Biochemist: The site on this Bacteroidota 4a-hydroxytetrahydrobiopterin dehydratase mixes greasy side chains with charged ones and exposed backbone. How does a nanobody cover the first without stranding the polar groups away from water?

Structural biologist: We can compare variants, each against the best design so far, the incumbent. All the structures and binding outcomes are computed predictions, with no measurement behind them.

Biochemist: The target is: MERILQKQWEEKDKKLYKAVIFKDFQEAFLFMIRVAFLAEKNNHHPKWTNEWNKVEIWLYTHDAGDVVTEKDRNLAKEIDKLLEVEIR

The starting nanobody is: QLQLVESGGGLVQAGGSLRLSCTASGRTANMGWFRQGPGKEREFVALIVVDNDDAYYADSVKGRFTISRDNAKNTLYLQMNSLKSEDTAVYYCAANRTYAVMVDNFSYWGKGTRVTVSS

Numbering runs sequentially along each chain, with no antibody scheme. The first trial is N52→R, at a binder asparagine that only grazes target K23.

Structural biologist: The swap is predicted to be deleterious. No reliable pose emerges, so repulsion between arginine and the lysine is only a guess.

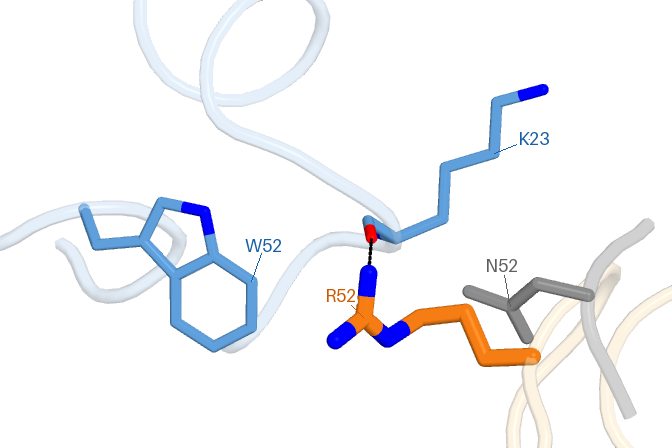
N52→R near target K23 and W52, with the old side chain gray, the new one orange and target residues blue. In every panel, a dashed line is a polar contact in that particular model; some don't hold up in repeat predictions, and the text doesn't count them.

Biochemist: What about D54→L? The aspartate has no consistent partner on the target.

Structural biologist: That is predicted to be strongly beneficial, and it becomes the incumbent. Leucine rests against target W52, while binder V49 reaches target K23, and binder Y56 meets target I21 and hydrogen-bonds to N53. Covering the tryptophan with hydrocarbon probably helps seat this whole face.

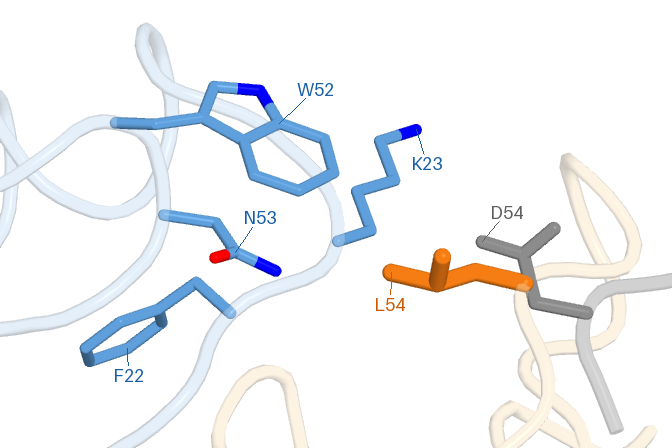
D54→L with target F22, K23, W52 and N53.

Biochemist: In that design, binder N52 hydrogen-bonds to the backbone of target K23. How does N52→Q fare?

Structural biologist: It is predicted to be deleterious. Glutamine lies against K23 without the hydrogen bond, and binder Y56 loses its bond to target N53. The extra methylene likely carries the amide past its partner.

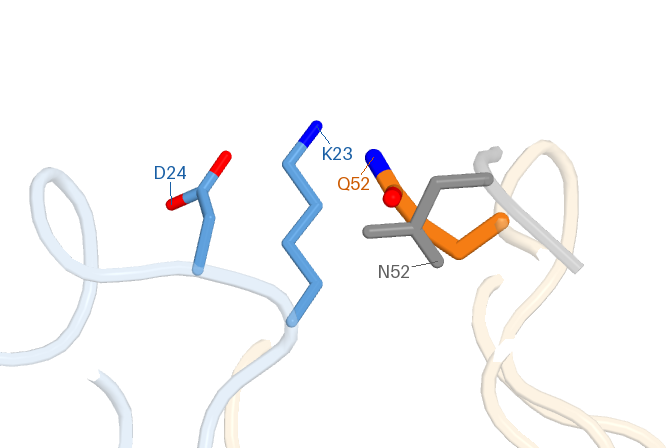
N52→Q beside target K23 and D24.

Biochemist: Next is S107→K, at a serine making no regular contact.

Structural biologist: Lysine is predicted to be beneficial and joins L54 in the incumbent. It forms a salt bridge with E86 in the target's tail, apparently supplying both the reach and the charge that serine lacks.

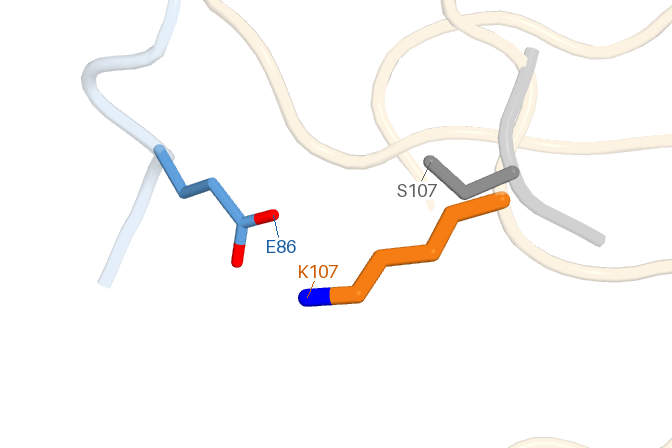
S107→K with target E86.

Biochemist: Binder D104 touches target Q6 and K7 and hydrogen-bonds to the K7 backbone. What does D104→S do?

Structural biologist: The change is predicted to be neutral, so aspartate stays. Serine still touches K7 but gives up the bond and Q6. Elsewhere, binder F44 gains target L5 and binder N105 bonds to the backbone of target L83, which may offset the loss.

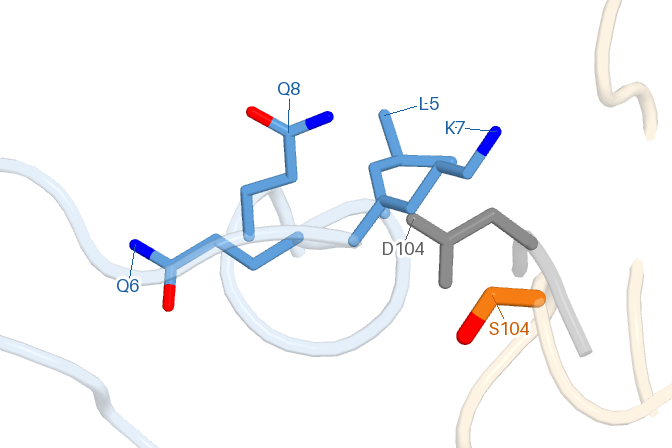
D104→S alongside target L5, Q6, K7 and Q8.

Biochemist: And L54→W, where the leucine leans on target W52?

Structural biologist: That is predicted to be strongly deleterious. Tryptophan also touches W52, so the contacts alone don't explain it. Its large, rigid ring may fit this loop less comfortably.

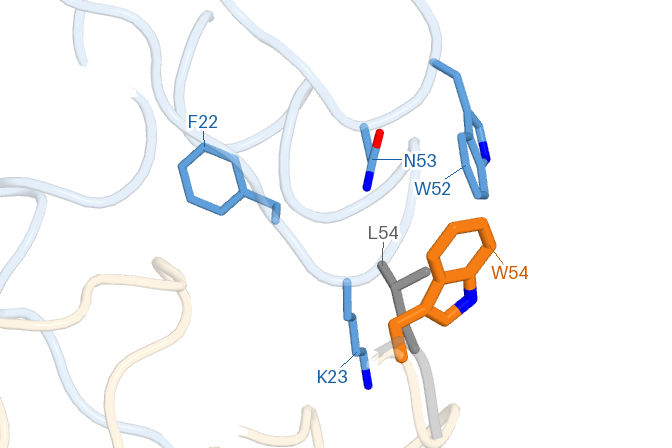
L54→W among target F22, K23, W52 and N53.

Biochemist: Suppose the same leucine against target W52 becomes an acid, L54→E.

Structural biologist: Glutamate, too, is predicted to be strongly deleterious. It hydrogen-bonds to target N53 but leaves W52, and binder V101 loses target F22. With aspartate, glutamate and tryptophan all behind leucine, the position seems to suit a nonpolar side chain of moderate size.

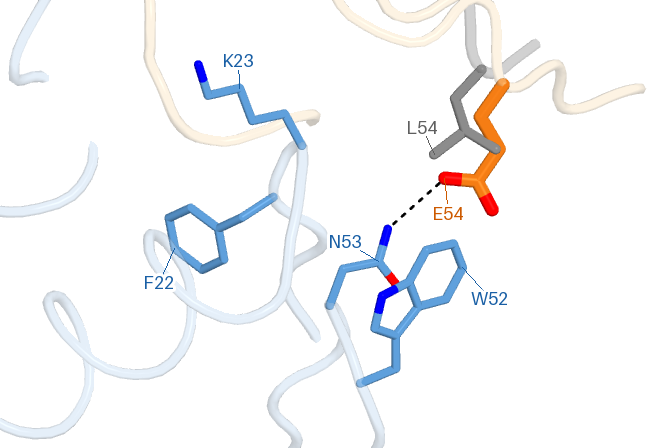
L54→E with target F22, K23, W52 and N53.

Biochemist: In the binder's long CDR3 loop, Y99 touches target F22, E27, V85, E86 and I87, and pairs backbone to backbone with V85. What happens with Y99→L?

Structural biologist: The swap is predicted to be deleterious. Leucine retains only E27 and I87, the backbone bond goes, and binder A100 loses target L83. The broad ring presumably spans the gap between the target's helix and tail as leucine cannot.

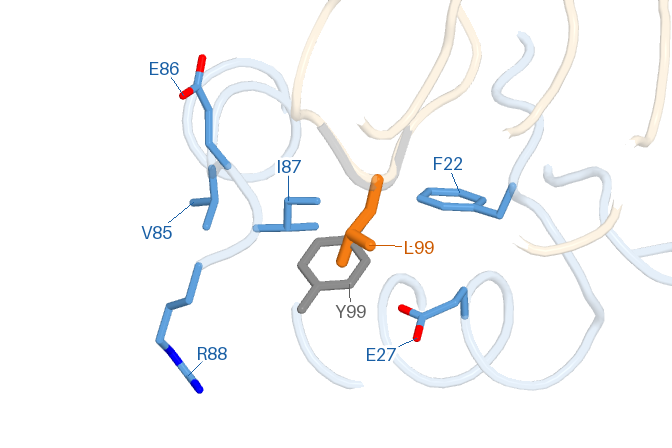
Y99→L amid target F22, E27, V85, E86, I87 and R88.

Biochemist: Another binder tyrosine, Y56, lies against target M1, L5 and I21. How about Y56→K?

Structural biologist: Lysine is predicted to be strongly deleterious. The resulting pose is too uncertain to read contacts from, though a charge would plausibly be costly on such a greasy patch.

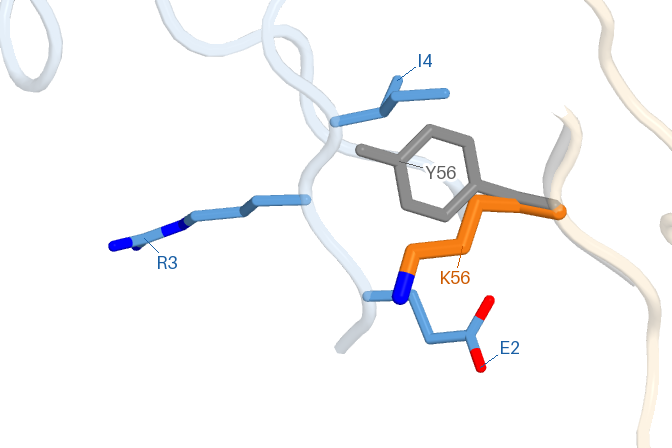
Y56→K with target E2, R3 and I4, the old binder superimposed on the new pose.

Biochemist: And Y56→G, which takes the side chain off that patch altogether?

Structural biologist: It is predicted to be deleterious. Glycine only brushes target M1, which binder L54 now also contacts. The penalty is smaller than with lysine, suggesting that leaving this surface bare costs less than bringing a charge to it.

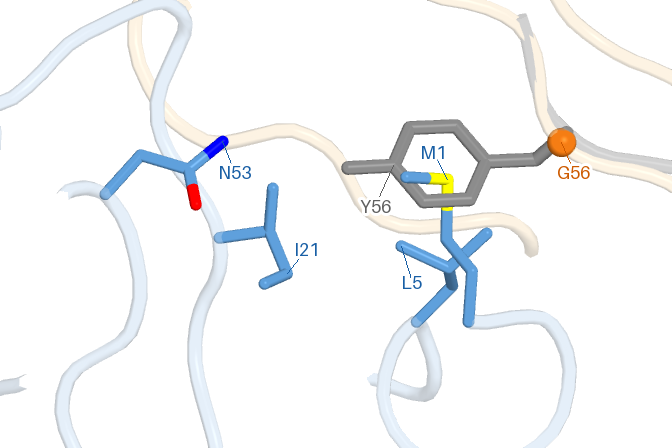
Y56→G near target M1, L5, I21 and N53.

Biochemist: Binder A100 sits against target F22 and L83. What comes of A100→V?

Structural biologist: Valine is predicted to be deleterious. It adds target V20, and binder R97 and Y99 gain polar contacts. However, binder A29, T98 and Y99 lose target I87, E84 and F22, respectively. The added bulk seems to shift the loop, so new contacts come at the expense of existing ones.

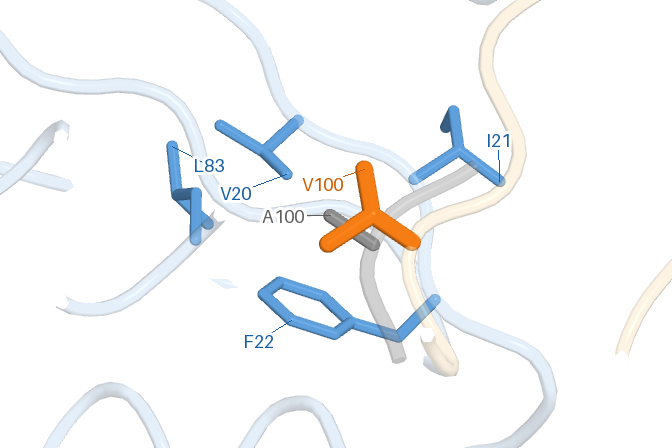
A100→V with target V20, I21, F22 and L83.

Biochemist: Then L47→H, at a framework leucine that just skims target L5.

Structural biologist: That swap is predicted to be strongly deleterious. Histidine finds no lasting contact. Binder V103 gains a backbone bond with target Q6, but binder Y56 loses target L5, and binder Y99 loses target F22 and its bond to V85. Leucine may be supporting the binder residues that do the touching.

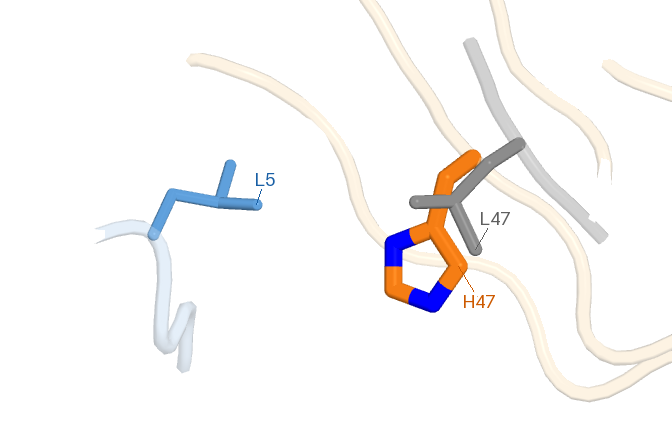
L47→H beside target L5.

Biochemist: Back at the alanine between target F22 and L83, what about A100→W?

Structural biologist: Tryptophan is predicted to be strongly deleterious. It keeps both, extends to target K18 and V20, and hydrogen-bonds to the L83 backbone. Yet binder Y99 loses target E27, E86 and the V85 backbone bond. As with valine, a larger residue here appears to dislodge its neighbor.

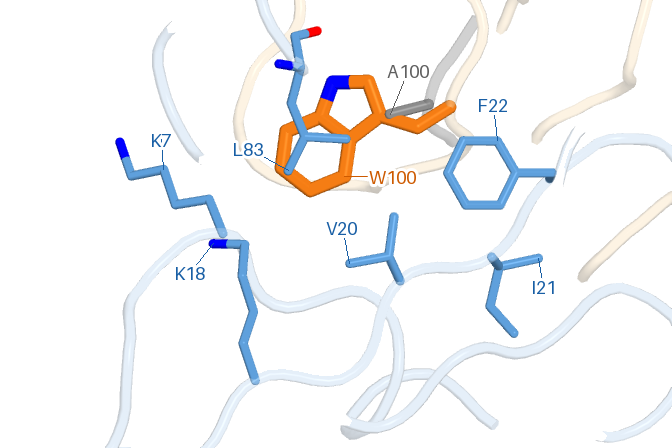
A100→W among target K7, K18, V20, I21, F22 and L83.

Biochemist: Binder A29, in CDR1, touches target I87. How does A29→S compare?

Structural biologist: Adding that hydroxyl is predicted to be strongly deleterious. Serine hardly reaches I87, binder R27 loses it too, and binder Y99 parts from target V85. A polar group probably unsettles the nonpolar seat holding the target's tail.

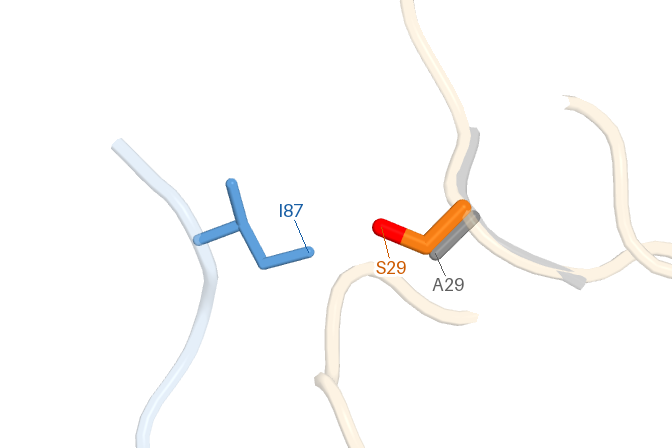
A29→S next to target I87.

Biochemist: What of N96→S? This asparagine, at the start of CDR3, has no stable target contact.

Structural biologist: Serine is predicted to be beneficial and is carried forward with L54 and K107. It makes no stable contact either, but binder F44 gains target L5, binder T98 gains target V85, and binder N105 bonds to the backbone of target L83. The effect looks indirect, perhaps through the loop's shape.

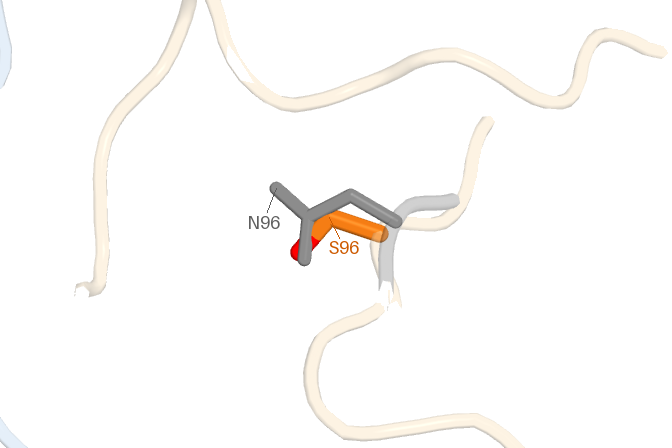
N96→S, with no target residue close enough to draw.

Biochemist: Binder T98 now lies against target E84 and V85. What does T98→W give?

Structural biologist: It is predicted to be strongly deleterious. Tryptophan touches target E84 and E86, while binder R27 and A29 lose target I87 and binder Y99 loses target F22. The ring may push the tail out of position.

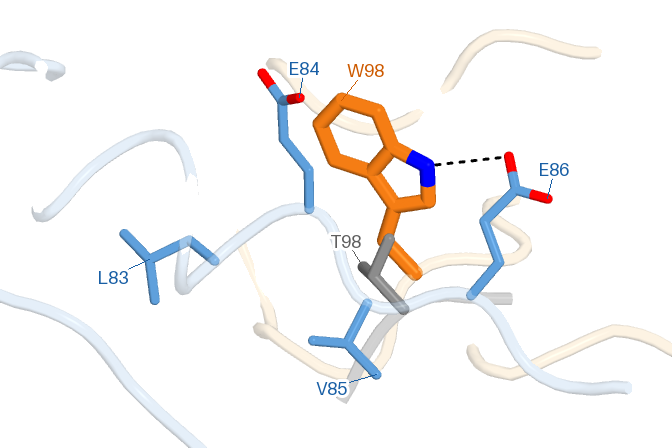
T98→W along target L83, E84, V85 and E86.

Biochemist: In this incumbent, binder Y56 contacts target L5 and I21 and hydrogen-bonds to N53. And Y56→F?

Structural biologist: Removing the hydroxyl is predicted to be neutral, and tyrosine stays. Phenylalanine covers target M1, L5 and I21 without the bond, while binder L54 loses target W52. Set beside lysine and glycine, this suggests that the ring matters more than its hydroxyl.

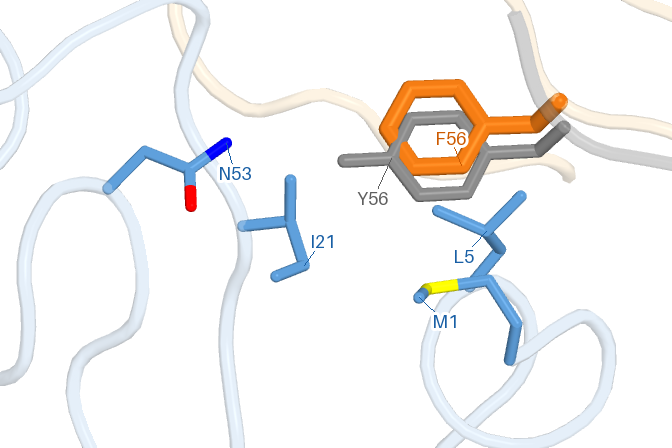
Y56→F with target M1, L5, I21 and N53.

Biochemist: Binder V101 pairs its backbone with I21 in the target's strand and touches both I21 and F22. How does V101→T do?

Structural biologist: Threonine is predicted to be strongly deleterious. The backbone bond and I21 contact survive, but F22 is lost. Since the shapes are so alike, the likely cost is putting a hydroxyl where a methyl meets nonpolar surface.

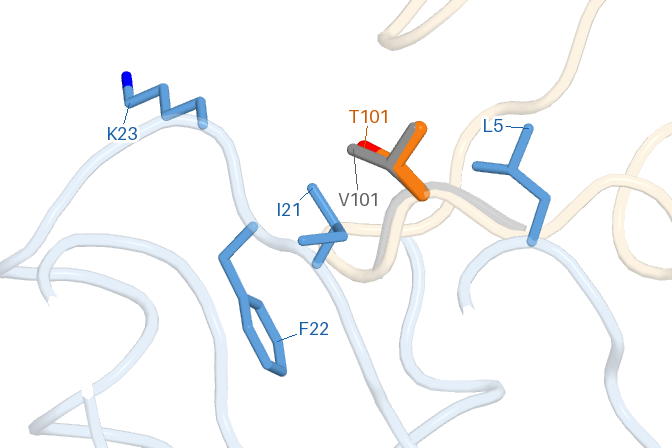
V101→T near target L5, I21, F22 and K23.

Biochemist: And the reverse chemistry, T98→V, at the threonine against target E84 and V85?

Structural biologist: This is also predicted to be strongly deleterious. Valine keeps only E84, binder R97 no longer rests on target E86, and binder Y99 loses target F22 and E27. Taken with tryptophan, it suggests that threonine's small size and hydroxyl both help set the loop, though no target hydrogen bond accounts for that.

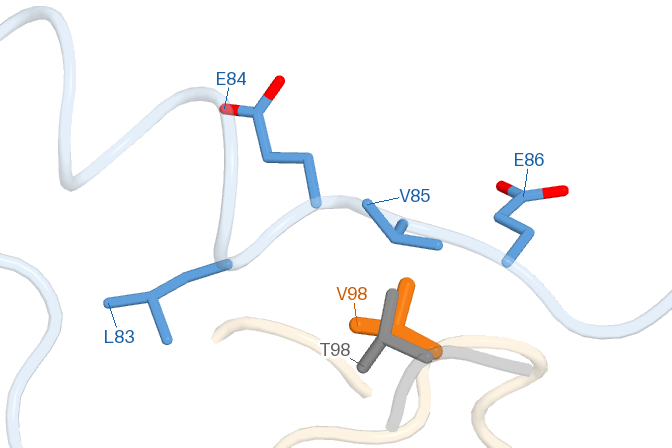
T98→V with target L83, E84, V85 and E86.

Biochemist: Which design ranks highest overall?

Structural biologist: The one carrying D54→L/N96→S/S107→K, a combination predicted to be strongly beneficial relative to the start, with a confidently modelled interface. Its sequence is: QLQLVESGGGLVQAGGSLRLSCTASGRTANMGWFRQGPGKEREFVALIVVDNDLAYYADSVKGRFTISRDNAKNTLYLQMNSLKSEDTAVYYCAASRTYAVMVDNFKYWGKGTRVTVSS

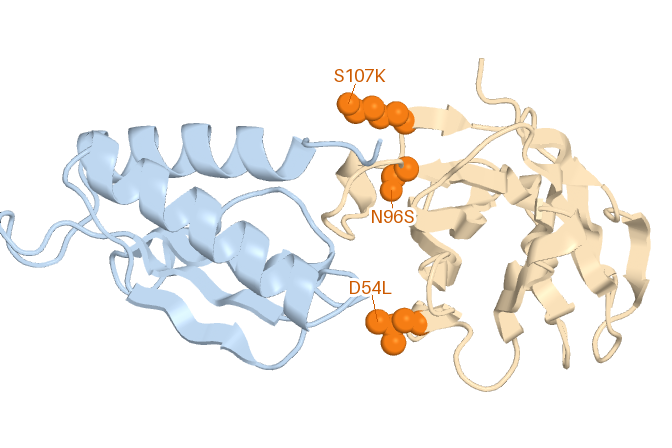
The whole final complex, target pale blue and binder pale orange, with the side chains from D54→L/N96→S/S107→K as orange spheres.

Biochemist: So what does this target want from a binder?

Structural biologist: The predictions favor a CDR3 that satisfies exposed backbone, with binder R97, Y99, V101 and V103 pairing with target I87, V85, I21 and L5, respectively. Around target F22, they favor a broad aromatic at binder position 99, a small alanine at 100 and nonpolar valine at 101, supported by threonine at 98 and serine at 96.

On the flanks, the favored binder has leucine at 54 for target W52, an aromatic ring at 56 for target L5 and I21, and alanine at 29 for target I87. Its polar groups have specific partners: asparagine at 52 for the backbone of target K23, and lysine at 107 for target E86. Binder position 104 accepts aspartate or serine.

The predictions argue against acids at binder position 54, lysine at 56, histidine at 47, hydroxyls at 29 or 101, valine at 98, and extra bulk at 52, 54, 98 or 100, even where the larger side chain touches more of the target.